The target is a bacterial bifunctional deaminase-reductase C-terminal domain-containing protein from Acinetobacter.

Target sequence: MSIKGYIASSADGYIASVDGSVDFLTPYQHIDCGYDQFIQDIDIVVMGRKTYEVICELGDQWPYPEQQGIIVSSNSDLALTHPSLSVWNQDLFRLVEHLKSKTEINVWIVGGTQLQNFFIENNLLDVLEVFEMPVMLGDGIPLFPKFNCPSYALKSIHAEMIEETIIKKTYHFK

Starting binder: SREERLRRQLTRMHRVGPGSSFSLLPLRYRQLKNFDQDDGESAAAIIRRFLDDEGSKLSPSFREFLEVFVEHA

Modelled complex:
């Protein structure tokens, strides 16, 4: 089983502007970053309630119909728009134990930022795909927040250029 | 109508904004690409008219999002 991240960053290491905007990504939105290949191997999507609500507002159809979905929320009565969805209202380390009890599955931590930070801060990702855009933001929400663990080596890093524009970095943590 | 359906989708996308996560940007772009899988007028053609009609009312960032889609459609 594998717990995965999929995210873009500025060249100077931010995933969003200070106000949470990702407008810096817009000029590059037409570039194929391999999303179709990424998603087809995912069995479970995990997201926060705020991210879930944004996705529901964006359109009429749930975008992850072939995956199970877990919505992290303290509200167990949250209205669900697709039968593949469930609510997780327990602590996040219990969620990680639950996910790791499953064999031969791939899990994508969709977001938002707080959920992604929990997994990064606690070294709970197995793989992180980072798409580094040719933009300097100068300030913002950092890709790698401060964490309280001792420093550690990654298993490996792979990098490749996409359209001579975007650096795809694949971090293998374990 | 097909055009009315897409214009409603564009209005929703504008209201929601670019989102706070990279994972949501592929979603918006894919929704527009998927619209072209149906028979009928292309999303790019409809969006061009939408920009002509409503473009001055859109945020600069959403206008850029639509223009990039049309350019690369």
């Amino acid at each position: 089983m594998s717990i995965k991240g999929y995210i873009a960053s500025s060249a100077d290491g931010y995933i969003a502007s200070v106000d949470g905007s990702v407008d810096f990504l817009t000029p590059y939105q037409h570039i194929d970053c391999g999303y179709d290949q990424f998603i087809q191997d995912i069995d479970i999507v995990v997201m926060g309630r705020k991210t879930y609500e944004v996705i529901c507002e964006l359109g009429d159809q749930w975008p992850y119909p072939e995956q199970q979905g877990i919505i992290v929320s303290s509200n167990s009565d949250l209205a669900l728009t697709h039968p593949s969805l469930s609510v997780w209202n327990q602590d996040l380390f219990r969620l990680v134990e639950h996910l790791k009890s499953k064999t031969e599955i791939n899990v994508w931590i969709v977001g938002g930022t707080q959920l992604q930070n929990f997994f990064i801060e606690n070294n709970l990702l197995d793989v992180l795909e980072v798409f580094e855009m040719p933009v300097m933001l100068g300030d913002g929400i950092p890709l790698f927040p401060k964490f309280n663990c001792p420093s550690y080596a990654l298993k490996s890093i792979h990098a490749e250029m996409i359209e001579e524009t975007i650096i795809k970095k694949t971090y293998h943590f374990k | 109508s097909r055009e009315e359906r897409l214009r409603r989708q564009l209005t929703r996308m504008h209201r929601v904004g670019p989102g706070s996560s990279f994972s949501l940007l592929p979603l918006r772009y894919r929704q527009l690409k998927n619209f072209d899988q149906d028979d009928g007028e292309s999303a790019a053609a409809i969006i061009r008219r939408f920009l002509d009609d409503e473009g001055s009312k859109l945020s600069p960032s959403f206008r850029e999002f639509l223009e990039v889609f049309v350019e690369h459609a």

Every structure and outcome here is a computational prediction, and none comes from a laboratory measurement.

What does Arg12Glu + Gly19Leu + Phe65Leu do to the starting binder, our first reference? The modelled interaction gets weaker. Reversing the charge at position 12, in helix 1, removes a salt bridge to target Asp60 and may repel that acid. Leu65, in helix 4, loses the packing and backbone hydrogen bond with target Gln29, while Leu19, in a loop, only grazes the target.

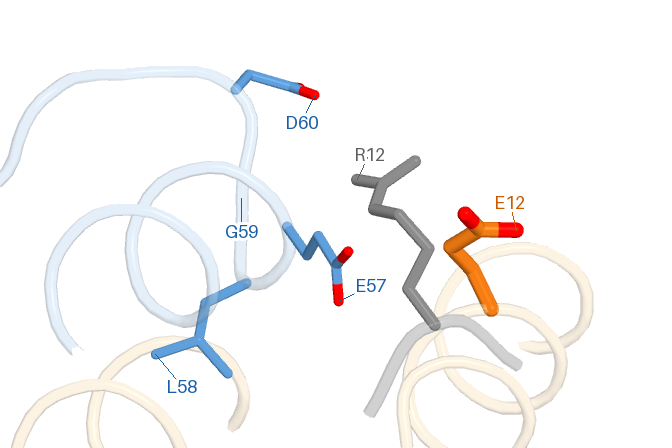
Arg12Glu, with the old side chain gray, the new one orange, and target Glu57, Leu58, Gly59 and Asp60 blue. Dashes in these pictures mark polar contacts in a single prediction; a bond that most other predictions lack is treated as absent in the text.

How does Arg15Gly + Phe65Thr fare? It is expected to reduce affinity sharply. In the reference, binder Arg15 pairs with target Glu57, and Phe65 rests against target Gln29. Glycine cannot form that salt bridge, and both new residues tend to destabilize helices. These are only possible causes, since the variant cannot be placed reliably on the target.

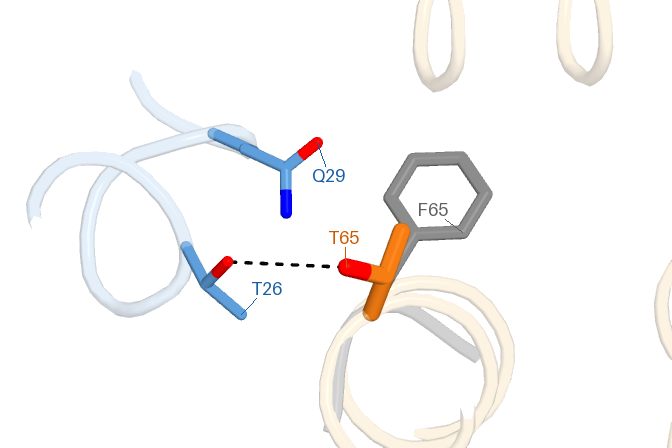
Phe65Thr beside target Thr26 and Gln29.

What happens with the aromatic edits Arg12Tyr + Phe22Trp + Arg28Tyr? They are predicted to be highly deleterious, leaving no dependable binding mode. The arginines they replace contact target Asp60 and Leu58. Phe22, in helix 2, sits among target Tyr6, Ile7, Ala8, Leu25 and Phe131, a hydrophobic pocket that may be too tight for tryptophan.

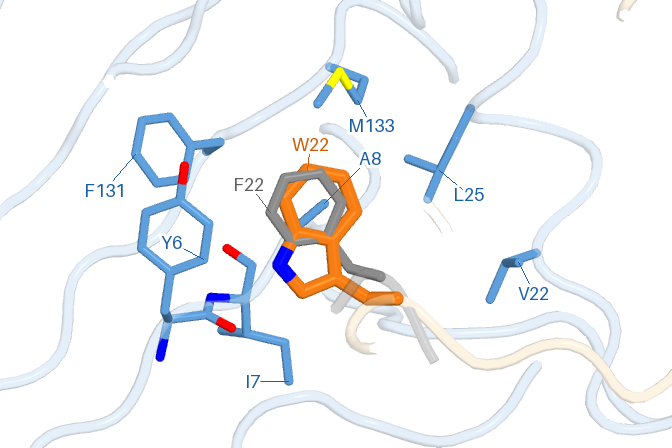
Phe22Trp among target residues including Tyr6, Ile7, Ala8, Leu25 and Phe131.

What about Tyr29Phe + Phe65Ala? This variant is expected to be a weaker binder. Phe29, in helix 2, lies against target Gln29 and His30 just as the tyrosine does. Ala65 keeps the backbone hydrogen bond to target Gln29 but loses the packing, so the missing ring is the likelier cause.

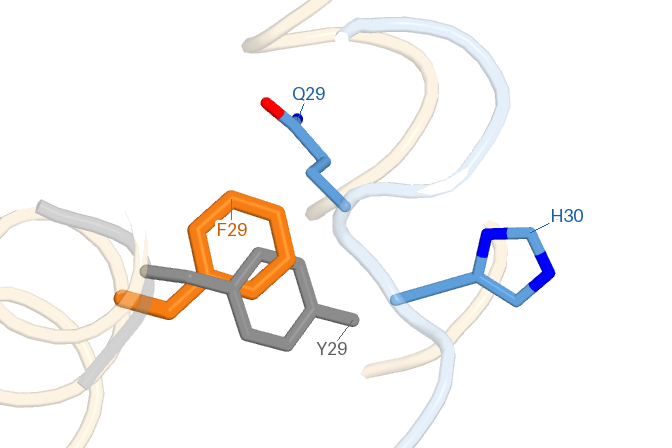
Tyr29Phe next to target Gln29 and His30.

How does the design respond to Phe65Asn + Phe69Thr + His72Leu, all in helix 4? The modelled interaction gets much weaker, and the binder's placement becomes uncertain. The original rings line up along target Gln29 and His30, with Phe69 making only a glancing contact. Replacing them all plausibly strips away a supporting surface.

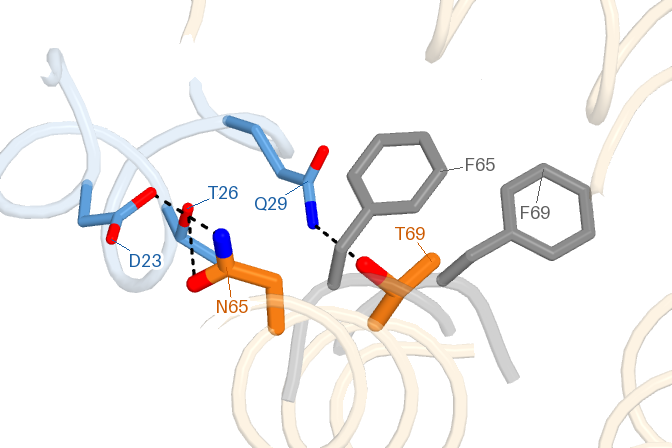
Phe65Asn + Phe69Thr with target Asp23, Thr26 and Gln29.

Where does Arg12Tyr + Arg15His lead? A large drop in affinity is expected, with no trustworthy bound structure. Tyrosine and a mostly neutral histidine are poor substitutes in the salt bridges to target Asp60 and Glu57. With the edits confined to helix 1, at least one of these arginines appears important to the starting binder.

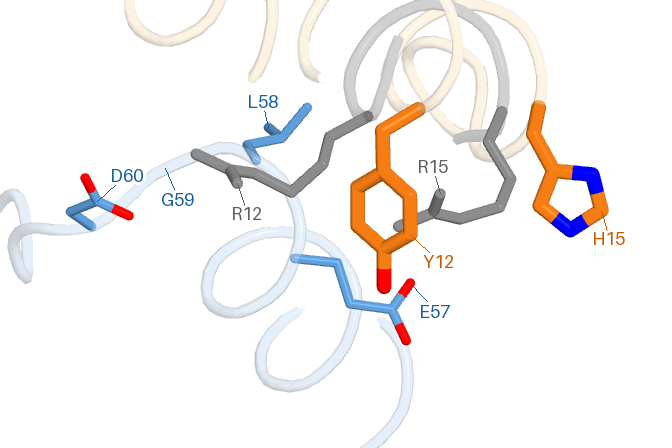
Arg12Tyr + Arg15His by the target stretch from Glu57 to Asp60.

What is the effect of Arg15Lys + Tyr29Lys + Phe65Ile? It is predicted to be strongly deleterious. Lysine preserves the positive charge facing target Glu57, though with a shorter reach, while the other edits remove rings that meet target Gln29. Either change could matter, and the predicted complex is too uncertain to distinguish them.

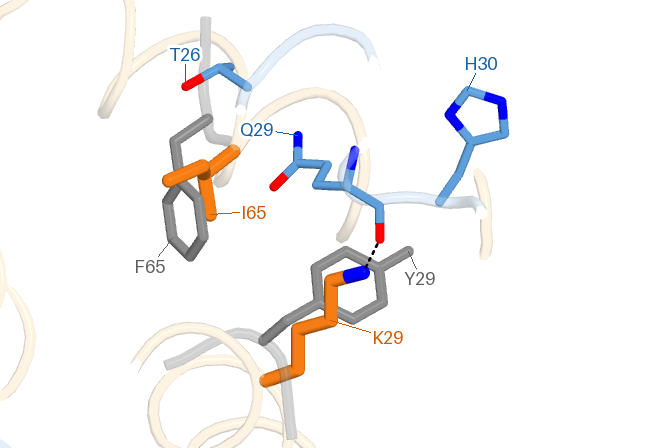
Tyr29Lys + Phe65Ile near target Thr26, Gln29 and His30.

How do two amides, Phe65Asn + His72Gln, compare with the reference? This should be a far weaker binder, according to the prediction, which finds no convincing placement. Small or flexible polar groups probably cannot replace the flat surfaces that helix 4 presents to target Gln29 and His30. The starting binder remains the reference.

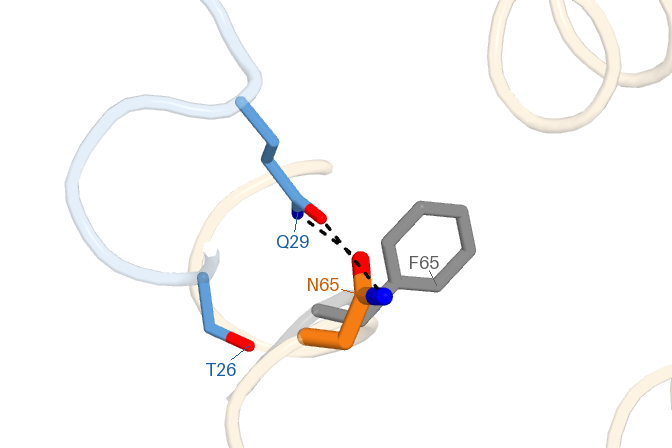
Phe65Asn alongside target Thr26 and Gln29.

What comes of Ser23Glu + Gln31Met + Glu54Asp? The modelled interaction gets much stronger, and this variant becomes the reference. In helix 2, Ser23 touches target Trp108 and hydrogen bonds to the backbone of target Val110. The longer Glu23 packs against both and hydrogen bonds to target Tyr64. Met31 settles its nonpolar chain on target Leu58, which glutamine only brushes. Position 54, in helix 3, has no lasting target contact either way, so the other two edits seem likelier contributors. Elsewhere, binder Ser21 gains contact with target Thr51, although binder Phe22 loses some packing and Arg30 its salt bridge.

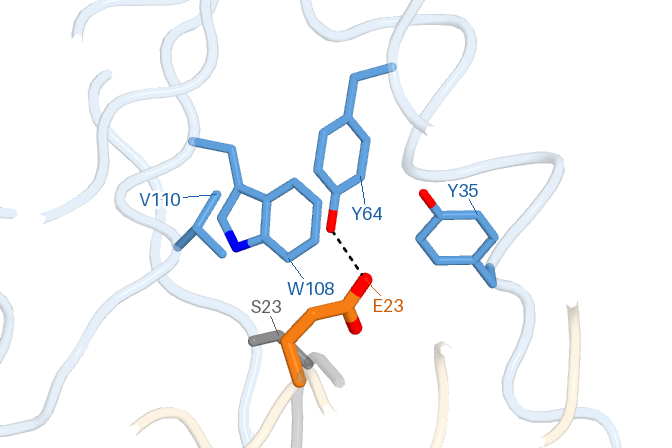
Ser23Glu amid target Tyr35, Tyr64, Trp108 and Val110.

From this reference, what does Leu27Ile + Met31His do? It is expected to reduce affinity greatly. Isoleucine branches closer to the backbone of helix 2, and it trades target Ile55 for Leu58 while keeping Pro63. The more polar His31 leaves target Leu58 for Gly59, and binder Glu23 loses its hydrogen bond. Despite some contacts gained elsewhere, the helix seems to fit this hydrophobic patch less well.

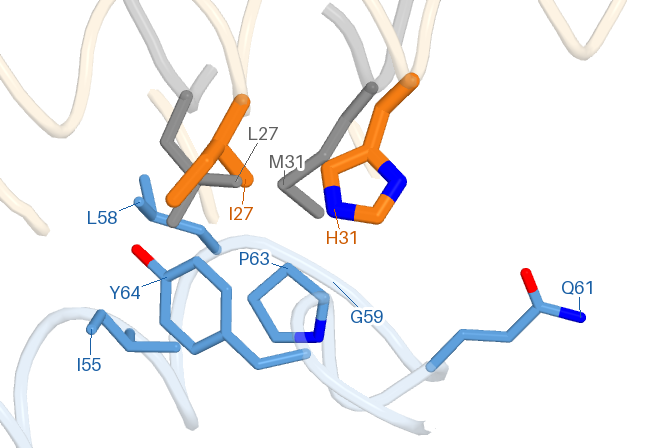
Leu27Ile + Met31His with target residues including Ile55, Leu58, Gly59 and Pro63.

Which way does Ser20Lys + Met31Gln + Glu64Tyr move the design? Toward weaker predicted binding. In the loop, Lys20 meets target Gly20 and hydrogen bonds to the backbone of target Asp19. In helix 4, Tyr64 covers target Pro27 as well as Thr26. However, Gln31 gives up methionine's packing on target Leu58, a loss that may outweigh those gains.

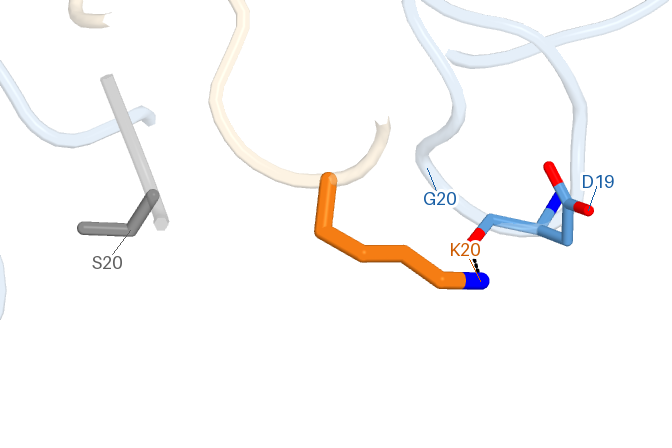
Ser20Lys near target Asp19 and Gly20, with the old binder laid onto the new pose.

What follows from Phe22Val + Glu23Phe + Leu27Tyr, all in helix 2? The combination is predicted to be deleterious. Phe23 gives up target Tyr64 and Trp108 for a broad patch including Ile7, Ile15 and Gly111 to Thr113. Tyr27 exchanges target Ile55 for Leu58 and hydrogen bonds to the backbone of target Gln61. Val22 still touches target Ile7 and Val22 and adds Ile15. The contacts offer no clear explanation, though valine may fill the pocket less well than a ring.

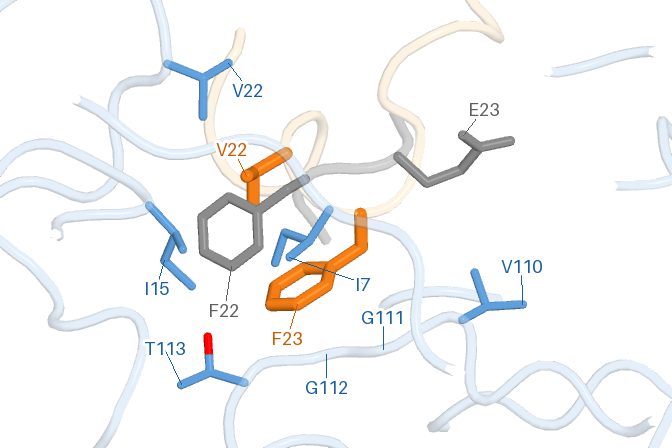
Phe22Val + Glu23Phe among target Ile7, Ile15, Val22 and Val110 to Thr113.

How does Ser20Lys + Pro26Ile turn out? It is expected to enhance affinity, and both edits join the reference. Pro26 has no stable target contact, whereas Ile26 nestles against target Tyr6 and Tyr35. Removing proline may also steady helix 2. Lys20 touches target Gly20, and binder Phe22 regains target Tyr6 and Phe131, although Glu23 loses its hydrogen bond. The new hydrophobic packing is a plausible cause, but neither edit is tested alone.

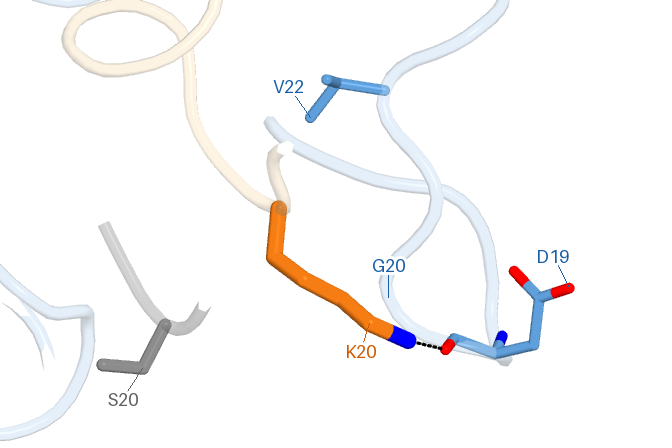
Ser20Lys with target Asp19, Gly20 and Val22, the old binder superimposed on the new pose.

What does Lys20Leu + Arg28Leu + Ser61Asn bring? The modelled interaction weakens. Leu28 retains the contact with target Leu58, and Asn61, in helix 4, keeps the hydrogen bond to target Asp23. The cost may lie in Leu20 leaving target Gly20, or in binder Arg12 losing its hold on target Cys56 and Leu58.

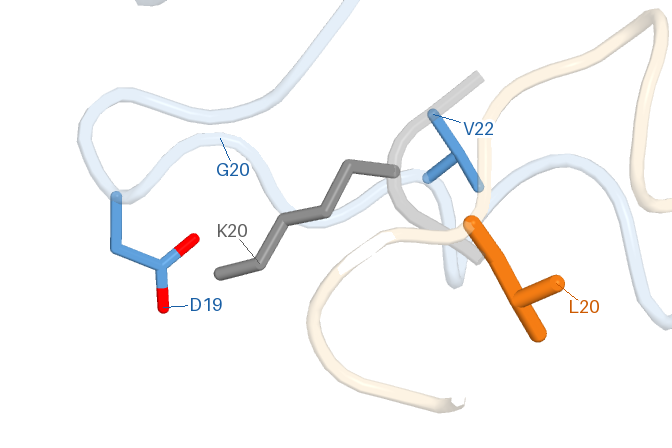
Lys20Leu beside target Asp19, Gly20 and Val22.

And Glu23Phe + Leu27Tyr? This pair is predicted to be about neutral, so the reference stands. Phe23 keeps target Trp108 and Val110 and adds Ile55 and Tyr64, while Tyr27 keeps target Ile55 and Pro63 and adds Leu58. More contacts need not mean a better design. The result also casts suspicion on Phe22Val in the earlier variant with this pair, although the reference has since changed.

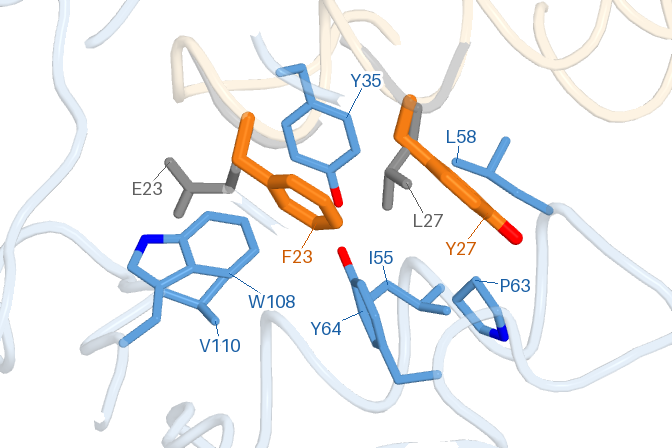
Glu23Phe + Leu27Tyr with target residues including Ile55, Leu58, Pro63, Tyr64, Trp108 and Val110.

The best design carries Ser20Lys + Ser23Glu + Pro26Ile + Gln31Met + Glu54Asp and is expected to be a much stronger binder than the start.

Final binder: SREERLRRQLTRMHRVGPGKSFELLILRYRMLKNFDQDDGESAAAIIRRFLDDDGSKLSPSFREFLEVFVEHA

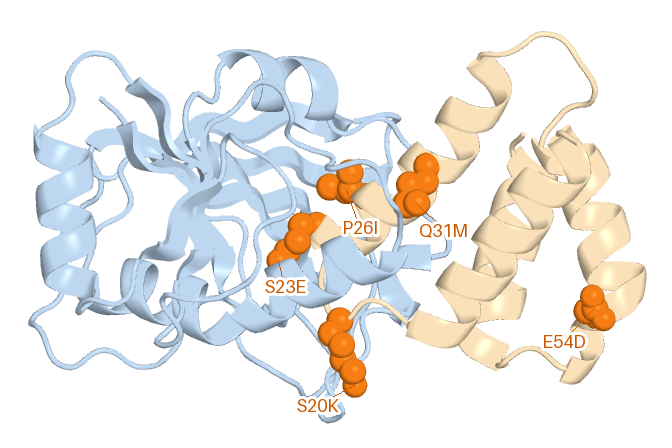
The final complex, with the target pale blue, the binder pale orange and side chains that differ from the start as orange spheres.

For this target, the predictions favor a largely hydrophobic face on helix 2: Phe22 in the pocket around target Tyr6 and Phe131, Ile26 against target Tyr6 and Tyr35, Leu27 on target Ile55 and Pro63, and Met31 on target Leu58. Position 23 suits a side chain large enough to pack against target Trp108 and Val110, whether glutamate or, alongside Tyr27, phenylalanine.

Around that core, they favor positive Arg12 and Arg30 opposite target Asp60 and Asp36, Lys20 by target Gly20, and rings at binder positions 29, 65 and 72 along target Gln29 and His30. They argue against removing the charge at 12, resizing Phe22, making 31 polar or replacing Phe65. Because every variant combines edits, each of these preferences remains an inference.